The binder covers a mostly helical surface of a SiaC family regulatory phosphoprotein domain-containing protein from Microscilla, where aromatic side chains lie among acidic and basic ones. It is a nanobody, numbered sequentially along its chain, as is the target. All structures and binding effects here are predictions, and none has been measured.

Target sequence: MDSLLIKREKYTPYVSFDVNTRVFNIEGESYSDDSDTFYQPITKWLKSYLATNKKSVTLNFKLKYFNTRSSRAFFEILELLEEHVIHKNTKVIVNWYTNVKDVDIIEDGENYKDSFDHLSFNILSQHLV

Starting nanobody: QVQLVESGGGVVQTGDSLMLSCTVSGHSLSRYPAGWFRQTPRKQREFVAAISPRSDKTIYGNSVKGRFTVSRDNAKNMVYLRMNSLKPEDTAVYFCAVFVFMRGRVPRPEDALYWGQGTQVTVSS

The predicted pose of the binder on its target:
Amino acid sequence: MDSLLIKREKYTPYVSFDVNTRVFNIEGESYSDDSDTFYQPITKWLKSYLATNKKSVTLNFKLKYFNTRSSRAFFEILELLEEHVIHKNTKVIVNWYTNVKDVDIIEDGENYKDSFDHLSFNILSQHLV
Amino acid sequence: QVQLVESGGGVVQTGDSLMLSCTVSGHSLSRYPAGWFRQTPRKQREFVAAISPRSDKTIYGNSVKGRFTVSRDNAKNMVYLRMNSLKPEDTAVYFCAVFVFMRGRVPRPEDALYWGQGTQVTVSS
Repeated sequence: MDSLLIKREKYTPYVSFDVNTRVFNIEGESYSDDSDTFYQPITKWLKSYLATNKKSVTLNFKLKYFNTRSSRAFFEILELLEEHVIHKNTKVIVNWYTNVKDVDIIEDGENYKDSFDHLSFNILSQHLV
Repeated sequence: QVQLVESGGGVVQTGDSLMLSCTVSGHSLSRYPAGWFRQTPRKQREFVAAISPRSDKTIYGNSVKGRFTVSRDNAKNMVYLRMNSLKPEDTAVYFCAVFVFMRGRVPRPEDALYWGQGTQVTVSS
């Protein structure tokens, strides 16, 4: 199955889910009013990929800003990954990159981490490019 | 599709109590924080109260603290706002809201995932 690549646009992030490296990236800003439409094909792709995958996956979030609809979409993505860990006995690493001054993004990362006991969820404070 | 429907609004006197209810359909409330905002004409929505999914944490706006109580019944998929010692300043349209996460800061309108249609509360002096 082909890798998923979505270019960054004004209201939507860069998305790169590479099947060869198994490194998945969501990067930039996500505040489209139509975020559900943007994320639906991403979650559909991920369901298809995880149906046959037995190897480890790394997911990186490198977000400067996101709205509430995007936050719900990230929750769904993480639910899929956690179910994959549980049912396939695989390892999924999630890296949540933050700027040290962005209290909301840090707090959201902590909330995601606390919600998913079976994910290796790392909150990494650094400057976002 | 998700719907939030408020009920319990009406006209009351200064000093009265009133209970608002919010029924959520099309979405399980049990994993999500929920709460209340209010709005008067020509003003932005003001935060009133929020409650965590398991009711172990509540946040109140300064103007209602000590007078209002937010609660929930996850089995009925409902959120409540008990309003005591009502003042004319409490006159507003009250909106139910659902959030993704409970944060340490006071919720803003853009933090809401879903909104109700609103119910009018009028407090006569």

Each variant changes the nanobody and is compared with the working design, the best so far.

Predicted affinity after Gly104→Ser stands above that of the starting design. This CDR3 position keeps its backbone hydrogen bond to the target's Glu107, and the serine hydroxyl adds a side-chain bond. That plausibly outweighs the lost packing of the binder's Arg103 on the same glutamate. Ser104 is carried forward.

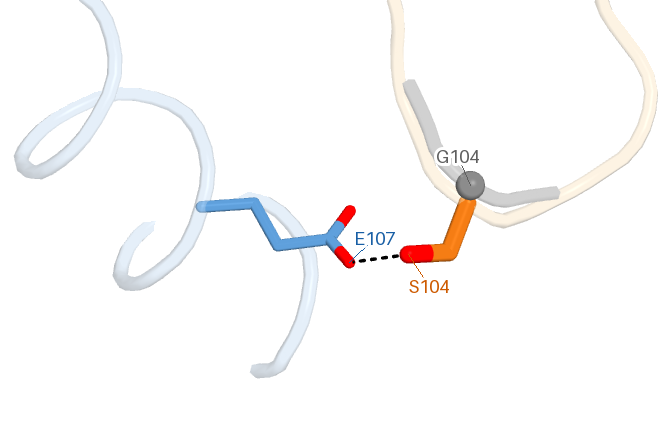
Gly104→Ser beside target Glu107, with the old side chain gray, the new one orange and target residues blue. Each close-up shows one of several predicted models, with close polar atoms joined by dashes; the discussion ignores those that don't recur across predictions.

With Leu113→Ser, modelled binding deteriorates sharply. The CDR3 leucine lies against the target's Thr68, Arg69 and Arg72, whereas the serine variant yields no reliable complex. Lost nonpolar contact may matter at this stage, but there is no structure to check that against.

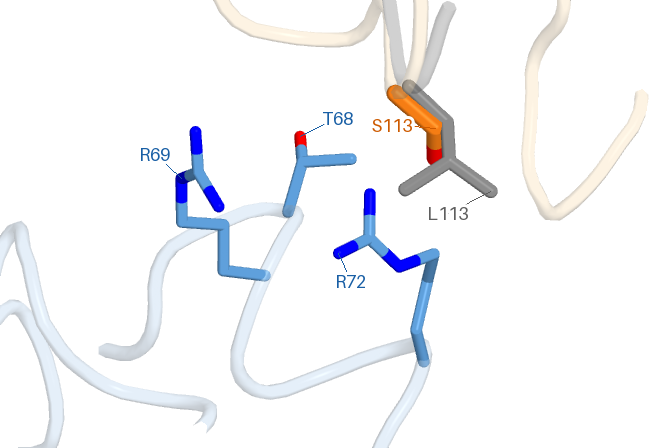
Leu113→Ser with target Thr68, Arg69 and Arg72.

If Phe101→Gly is tested, it should come out far behind the working design. The ring, in CDR3, nestles among the target's Phe75, Asp108, Asn111 and Tyr112. With glycine, no convincing binding arrangement emerges, probably because this partly aromatic patch is left unfilled.

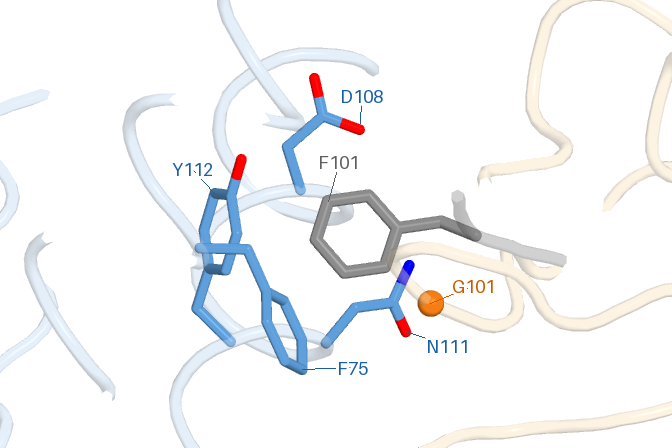
Phe101→Gly with target Phe75, Asp108, Asn111 and Tyr112.

If the binder undergoes Arg54→Lys + Phe101→Leu, the complex is expected to form more readily. In CDR2, Arg54 has no lasting contact, while lysine forms salt bridges to the target's Asp114 and Asp117. Leu101 keeps most of the ring's neighbors, exchanging Phe75 for Ser71.

The nanobody also shifts. Its Arg31, in CDR1, leaves target Phe75 and gains Glu83 and Ser115, while its Glu110 and Leu113 let go of Thr68. Neither change can be credited alone, and both enter the working design.

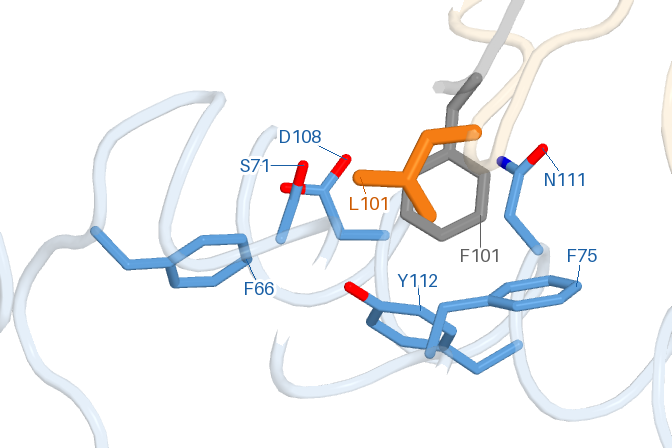
Phe101→Leu with target Phe66, Ser71, Phe75, Asp108, Asn111 and Tyr112.

Computed affinity after Pro53→His stands about level with that of the working design. The CDR2 proline rests on the target's Asp114, while histidine only grazes Asp114 and Ser115. The binder's Arg31 loses salt bridges as its Arg103 gains one, possibly an even trade. Proline stays.

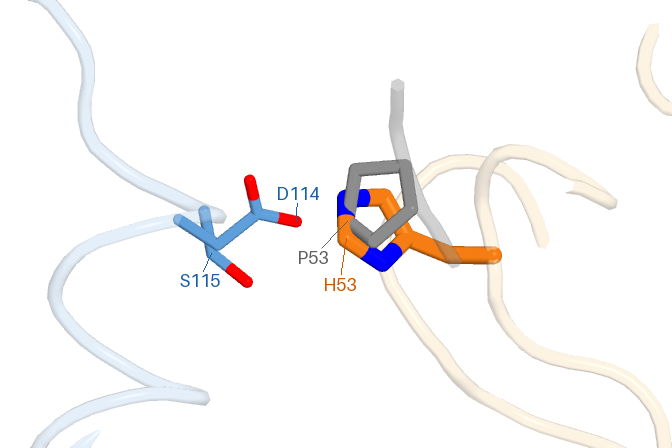
Pro53→His near target Asp114 and Ser115.

With Asp111→Glu, predicted binding improves. This CDR3 aspartate only brushes the target's Thr68, and the longer glutamate also comes just within reach of Arg72. Bringing a negative charge toward that arginine may help, but no salt bridge appears and the binder's Pro53 loses its packing on Asp114, so the contacts leave the gain unexplained. Glu111 is kept.

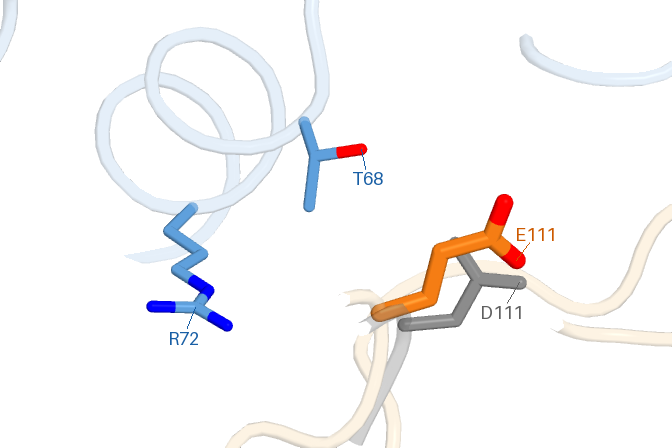
Asp111→Glu near target Thr68 and Arg72.

Leu113→Pro should come out behind the working design in predicted binding. Both residues lean on the target's Arg72, but the binder's neighboring Ala112 loses its backbone hydrogen bond to that arginine, and its Arg31 comes off Glu82. Proline's restricted backbone may distort this end of CDR3.

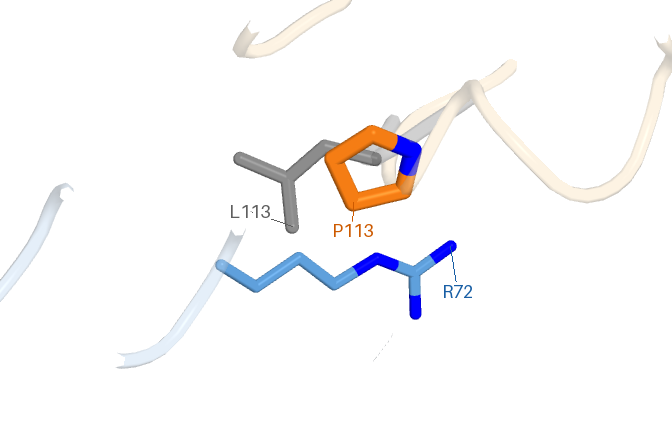
Leu113→Pro against target Arg72.

After Met102→Leu, the modelled complex forms about as readily as before. This CDR3 position hydrogen-bonds to the target's Asn111 through its backbone, which either side chain allows. Methionine is retained.

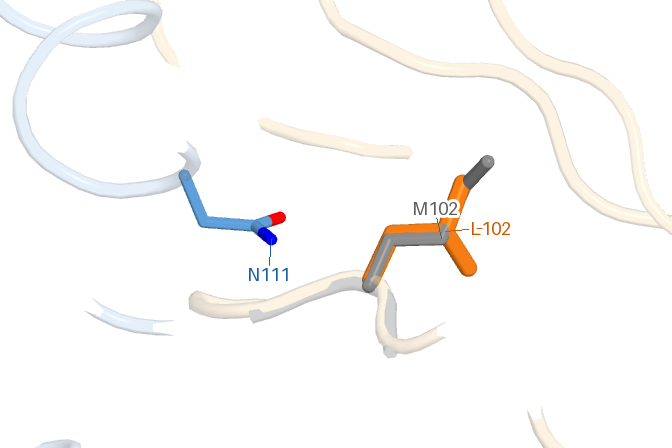
Met102→Leu beside target Asn111.

Expected affinity after Pro107→Ala is roughly that of the working design. Neither residue makes sustained contact with the target from this part of CDR3, and the small rearrangements at the binder's Arg31 and Lys54 bring no net benefit. The change is set aside.

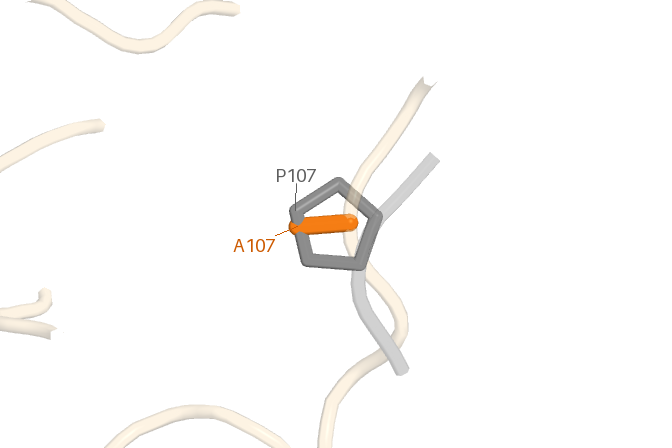
Pro107→Ala, with no target residue close enough to be drawn.

With Leu113→Gln, computed binding persists essentially unchanged. Glutamine lies along the target's Arg72 as leucine does and adds a hydrogen bond to it. A polar side chain is therefore acceptable here, perhaps because this one preserves the packing. Leucine remains.

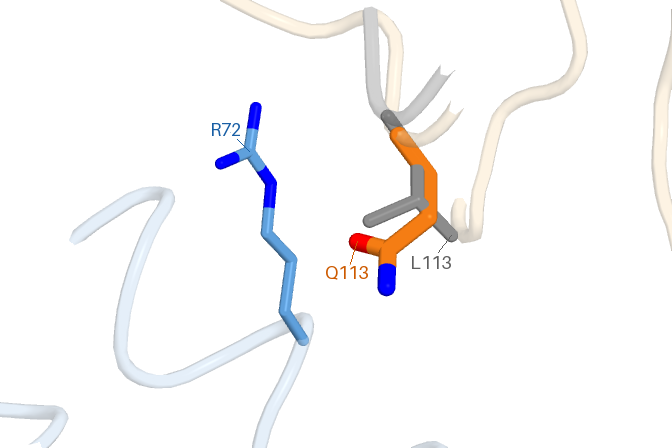
Leu113→Gln against target Arg72.

Tyr32→Phe + Leu113→Pro is predicted to fall far behind the working design. In CDR1, phenylalanine keeps tyrosine's contact with the target's Phe75 but lacks the hydroxyl that bonds to Glu79. Pro113 touches Thr68 as well as Arg72, and the binder's Arg31 loses its hold on Glu82, Glu83 and Ser115. Proline alone costs less in the same working design, which suggests that the hydroxyl matters, at least in this combination.

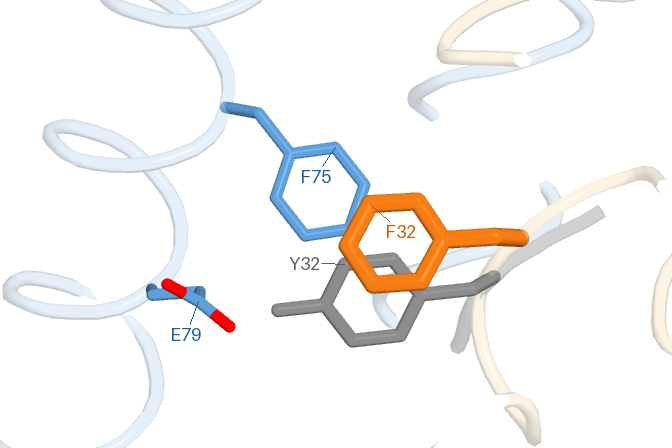
Tyr32→Phe with target Phe75 and Glu79.

If the binder undergoes Pro53→Tyr, the complex is expected to form more readily. Proline by now only skims the target's Asp114 and Ser115, whereas tyrosine hydrogen-bonds to Asp114. The binder's Arg31 gives up Glu82 and Glu83 but settles on Phe75, and its Arg103 gains contact with Asp104. The benefit could be local or spread across these adjustments. Tyr53 joins the working design.

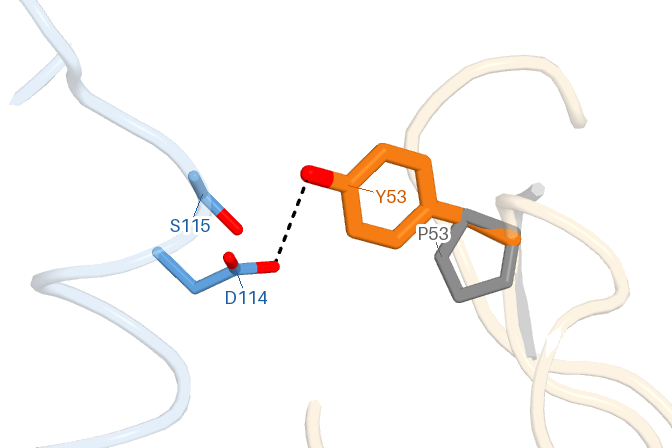
Pro53→Tyr with target Asp114 and Ser115, the old binder laid onto the new pose.

Predicted affinity after Leu101→Asp stands far below that of the working design. Leucine sits among the target's Phe66, Ser71, Asp108, Asn111 and Tyr112, and aspartate gives no dependable placement of the nanobody. Burying a carboxylate beside aromatic rings and another aspartate is probably costly. Together with the glycine result, this points to a need for nonpolar bulk.

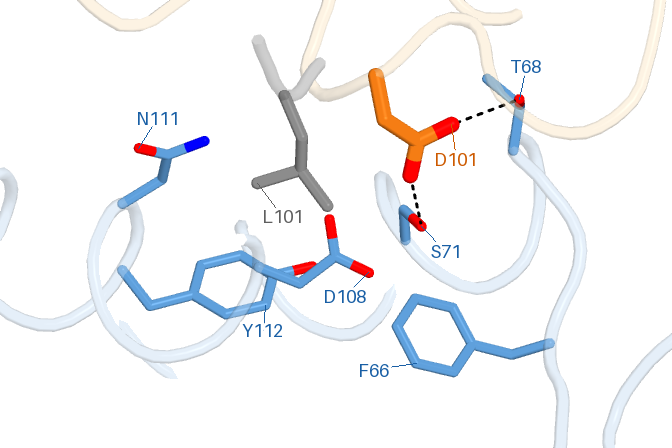
Leu101→Asp with target Phe66, Thr68, Ser71, Asp108, Asn111 and Tyr112.

With Tyr53→Phe, modelled binding is about the same. The hydrogen bond to the target's Asp114 disappears, and the ring rests on Ser115 instead. The hydroxyl thus seems dispensable when packing can replace it. Tyrosine stays.

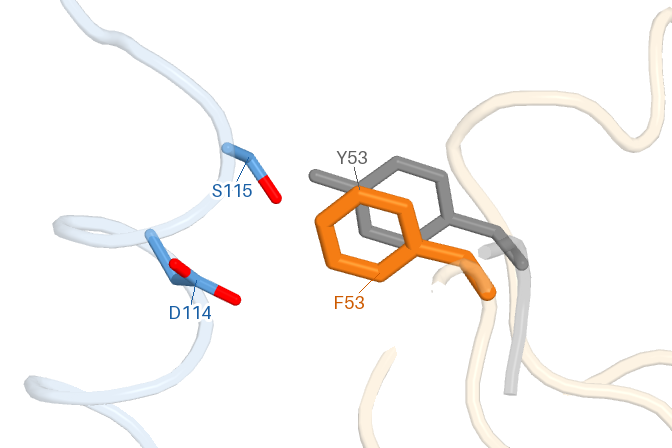
Tyr53→Phe near target Asp114 and Ser115.

If Tyr53→Val + Leu113→Ala is tested, it should come out about level with the working design. Valine replaces the hydrogen bond to the target's Asp114 with packing, and the binder's Lys54 loses its salt bridge there while its Arg31 regains one with Glu83. Alanine keeps only a glancing contact with Arg72, where leucine spans Thr68, Arg69 and Arg72.

The two effects cannot be separated, and neither change is adopted. Still, position 113 can be small in this setting, so size alone does not explain the result with serine in the earlier design.

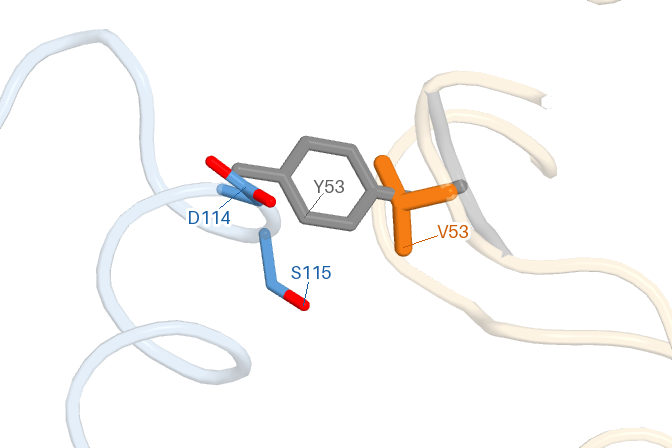
Tyr53→Val with target Asp114 and Ser115, the old binder laid onto the new pose.

After Arg103→Gly, the computed complex forms much less readily. The CDR3 arginine stretches across the target's Asp104 and Glu107 and forms a salt bridge with Asp108, while glycine hardly reaches Glu107 and Asn111. The binder's Arg105 picks up salt bridges to Glu107 and Asp108, but its Arg31, Tyr32 and Tyr53 all lose contacts. Arg103 appears to steady the wider interface as well as supply charge.

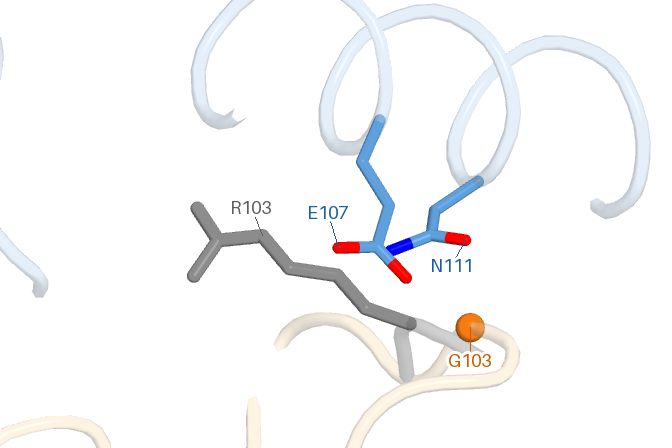
Arg103→Gly with target Glu107 and Asn111, the old binder laid onto the new pose.

The best design overall carries Pro53→Tyr + Arg54→Lys + Phe101→Leu + Gly104→Ser + Asp111→Glu. It has a confidently modelled interface and is predicted to bind far better than the starting nanobody.

Final nanobody: QVQLVESGGGVVQTGDSLMLSCTVSGHSLSRYPAGWFRQTPRKQREFVAAISYKSDKTIYGNSVKGRFTVSRDNAKNMVYLRMNSLKPEDTAVYFCAVFVLMRSRVPRPEEALYWGQGTQVTVSS

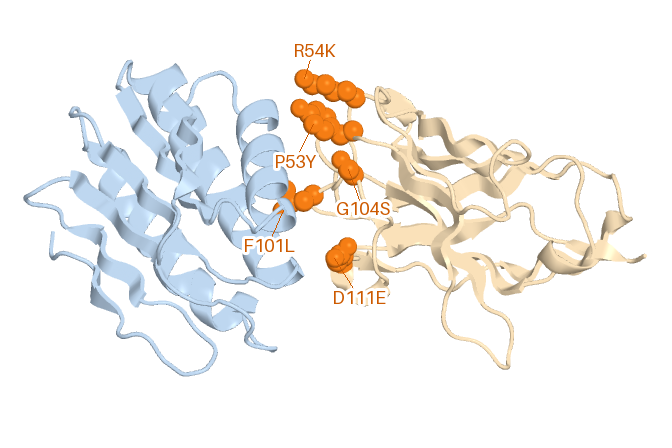
The whole final complex, with the target pale blue, the binder pale orange and side chains that differ from the start as orange spheres.

For this target, the predictions favor a nonpolar CDR3 center flanked by charged and hydrogen-bonding groups. Binder position 101 needs a hydrophobic side chain, leucine in the best design, against target Phe66, Ser71 and Tyr112, with Val100 alongside on Phe75. The acidic stretch of target Asp104, Glu107 and Asp108 suits the binder's Arg103 and Arg105, plus a serine hydroxyl at 104.

Elsewhere, the models favor keeping the binder's Tyr32 near target Arg72 and Phe75, and its Arg31 near Glu79 and Glu82. Tyrosine or phenylalanine at 53 and lysine at 54 suit the edge around target Asp114 and Ser115. Glutamate is preferred to aspartate at binder position 111, and leucine or glutamine at 113 fits along target Arg72. Binder positions 102 and 107 tolerate the mild changes tried.

The predictions argue against glycine or aspartate at 101, glycine at 103, and serine or proline at 113, with proline especially costly when Tyr32 also loses its hydroxyl.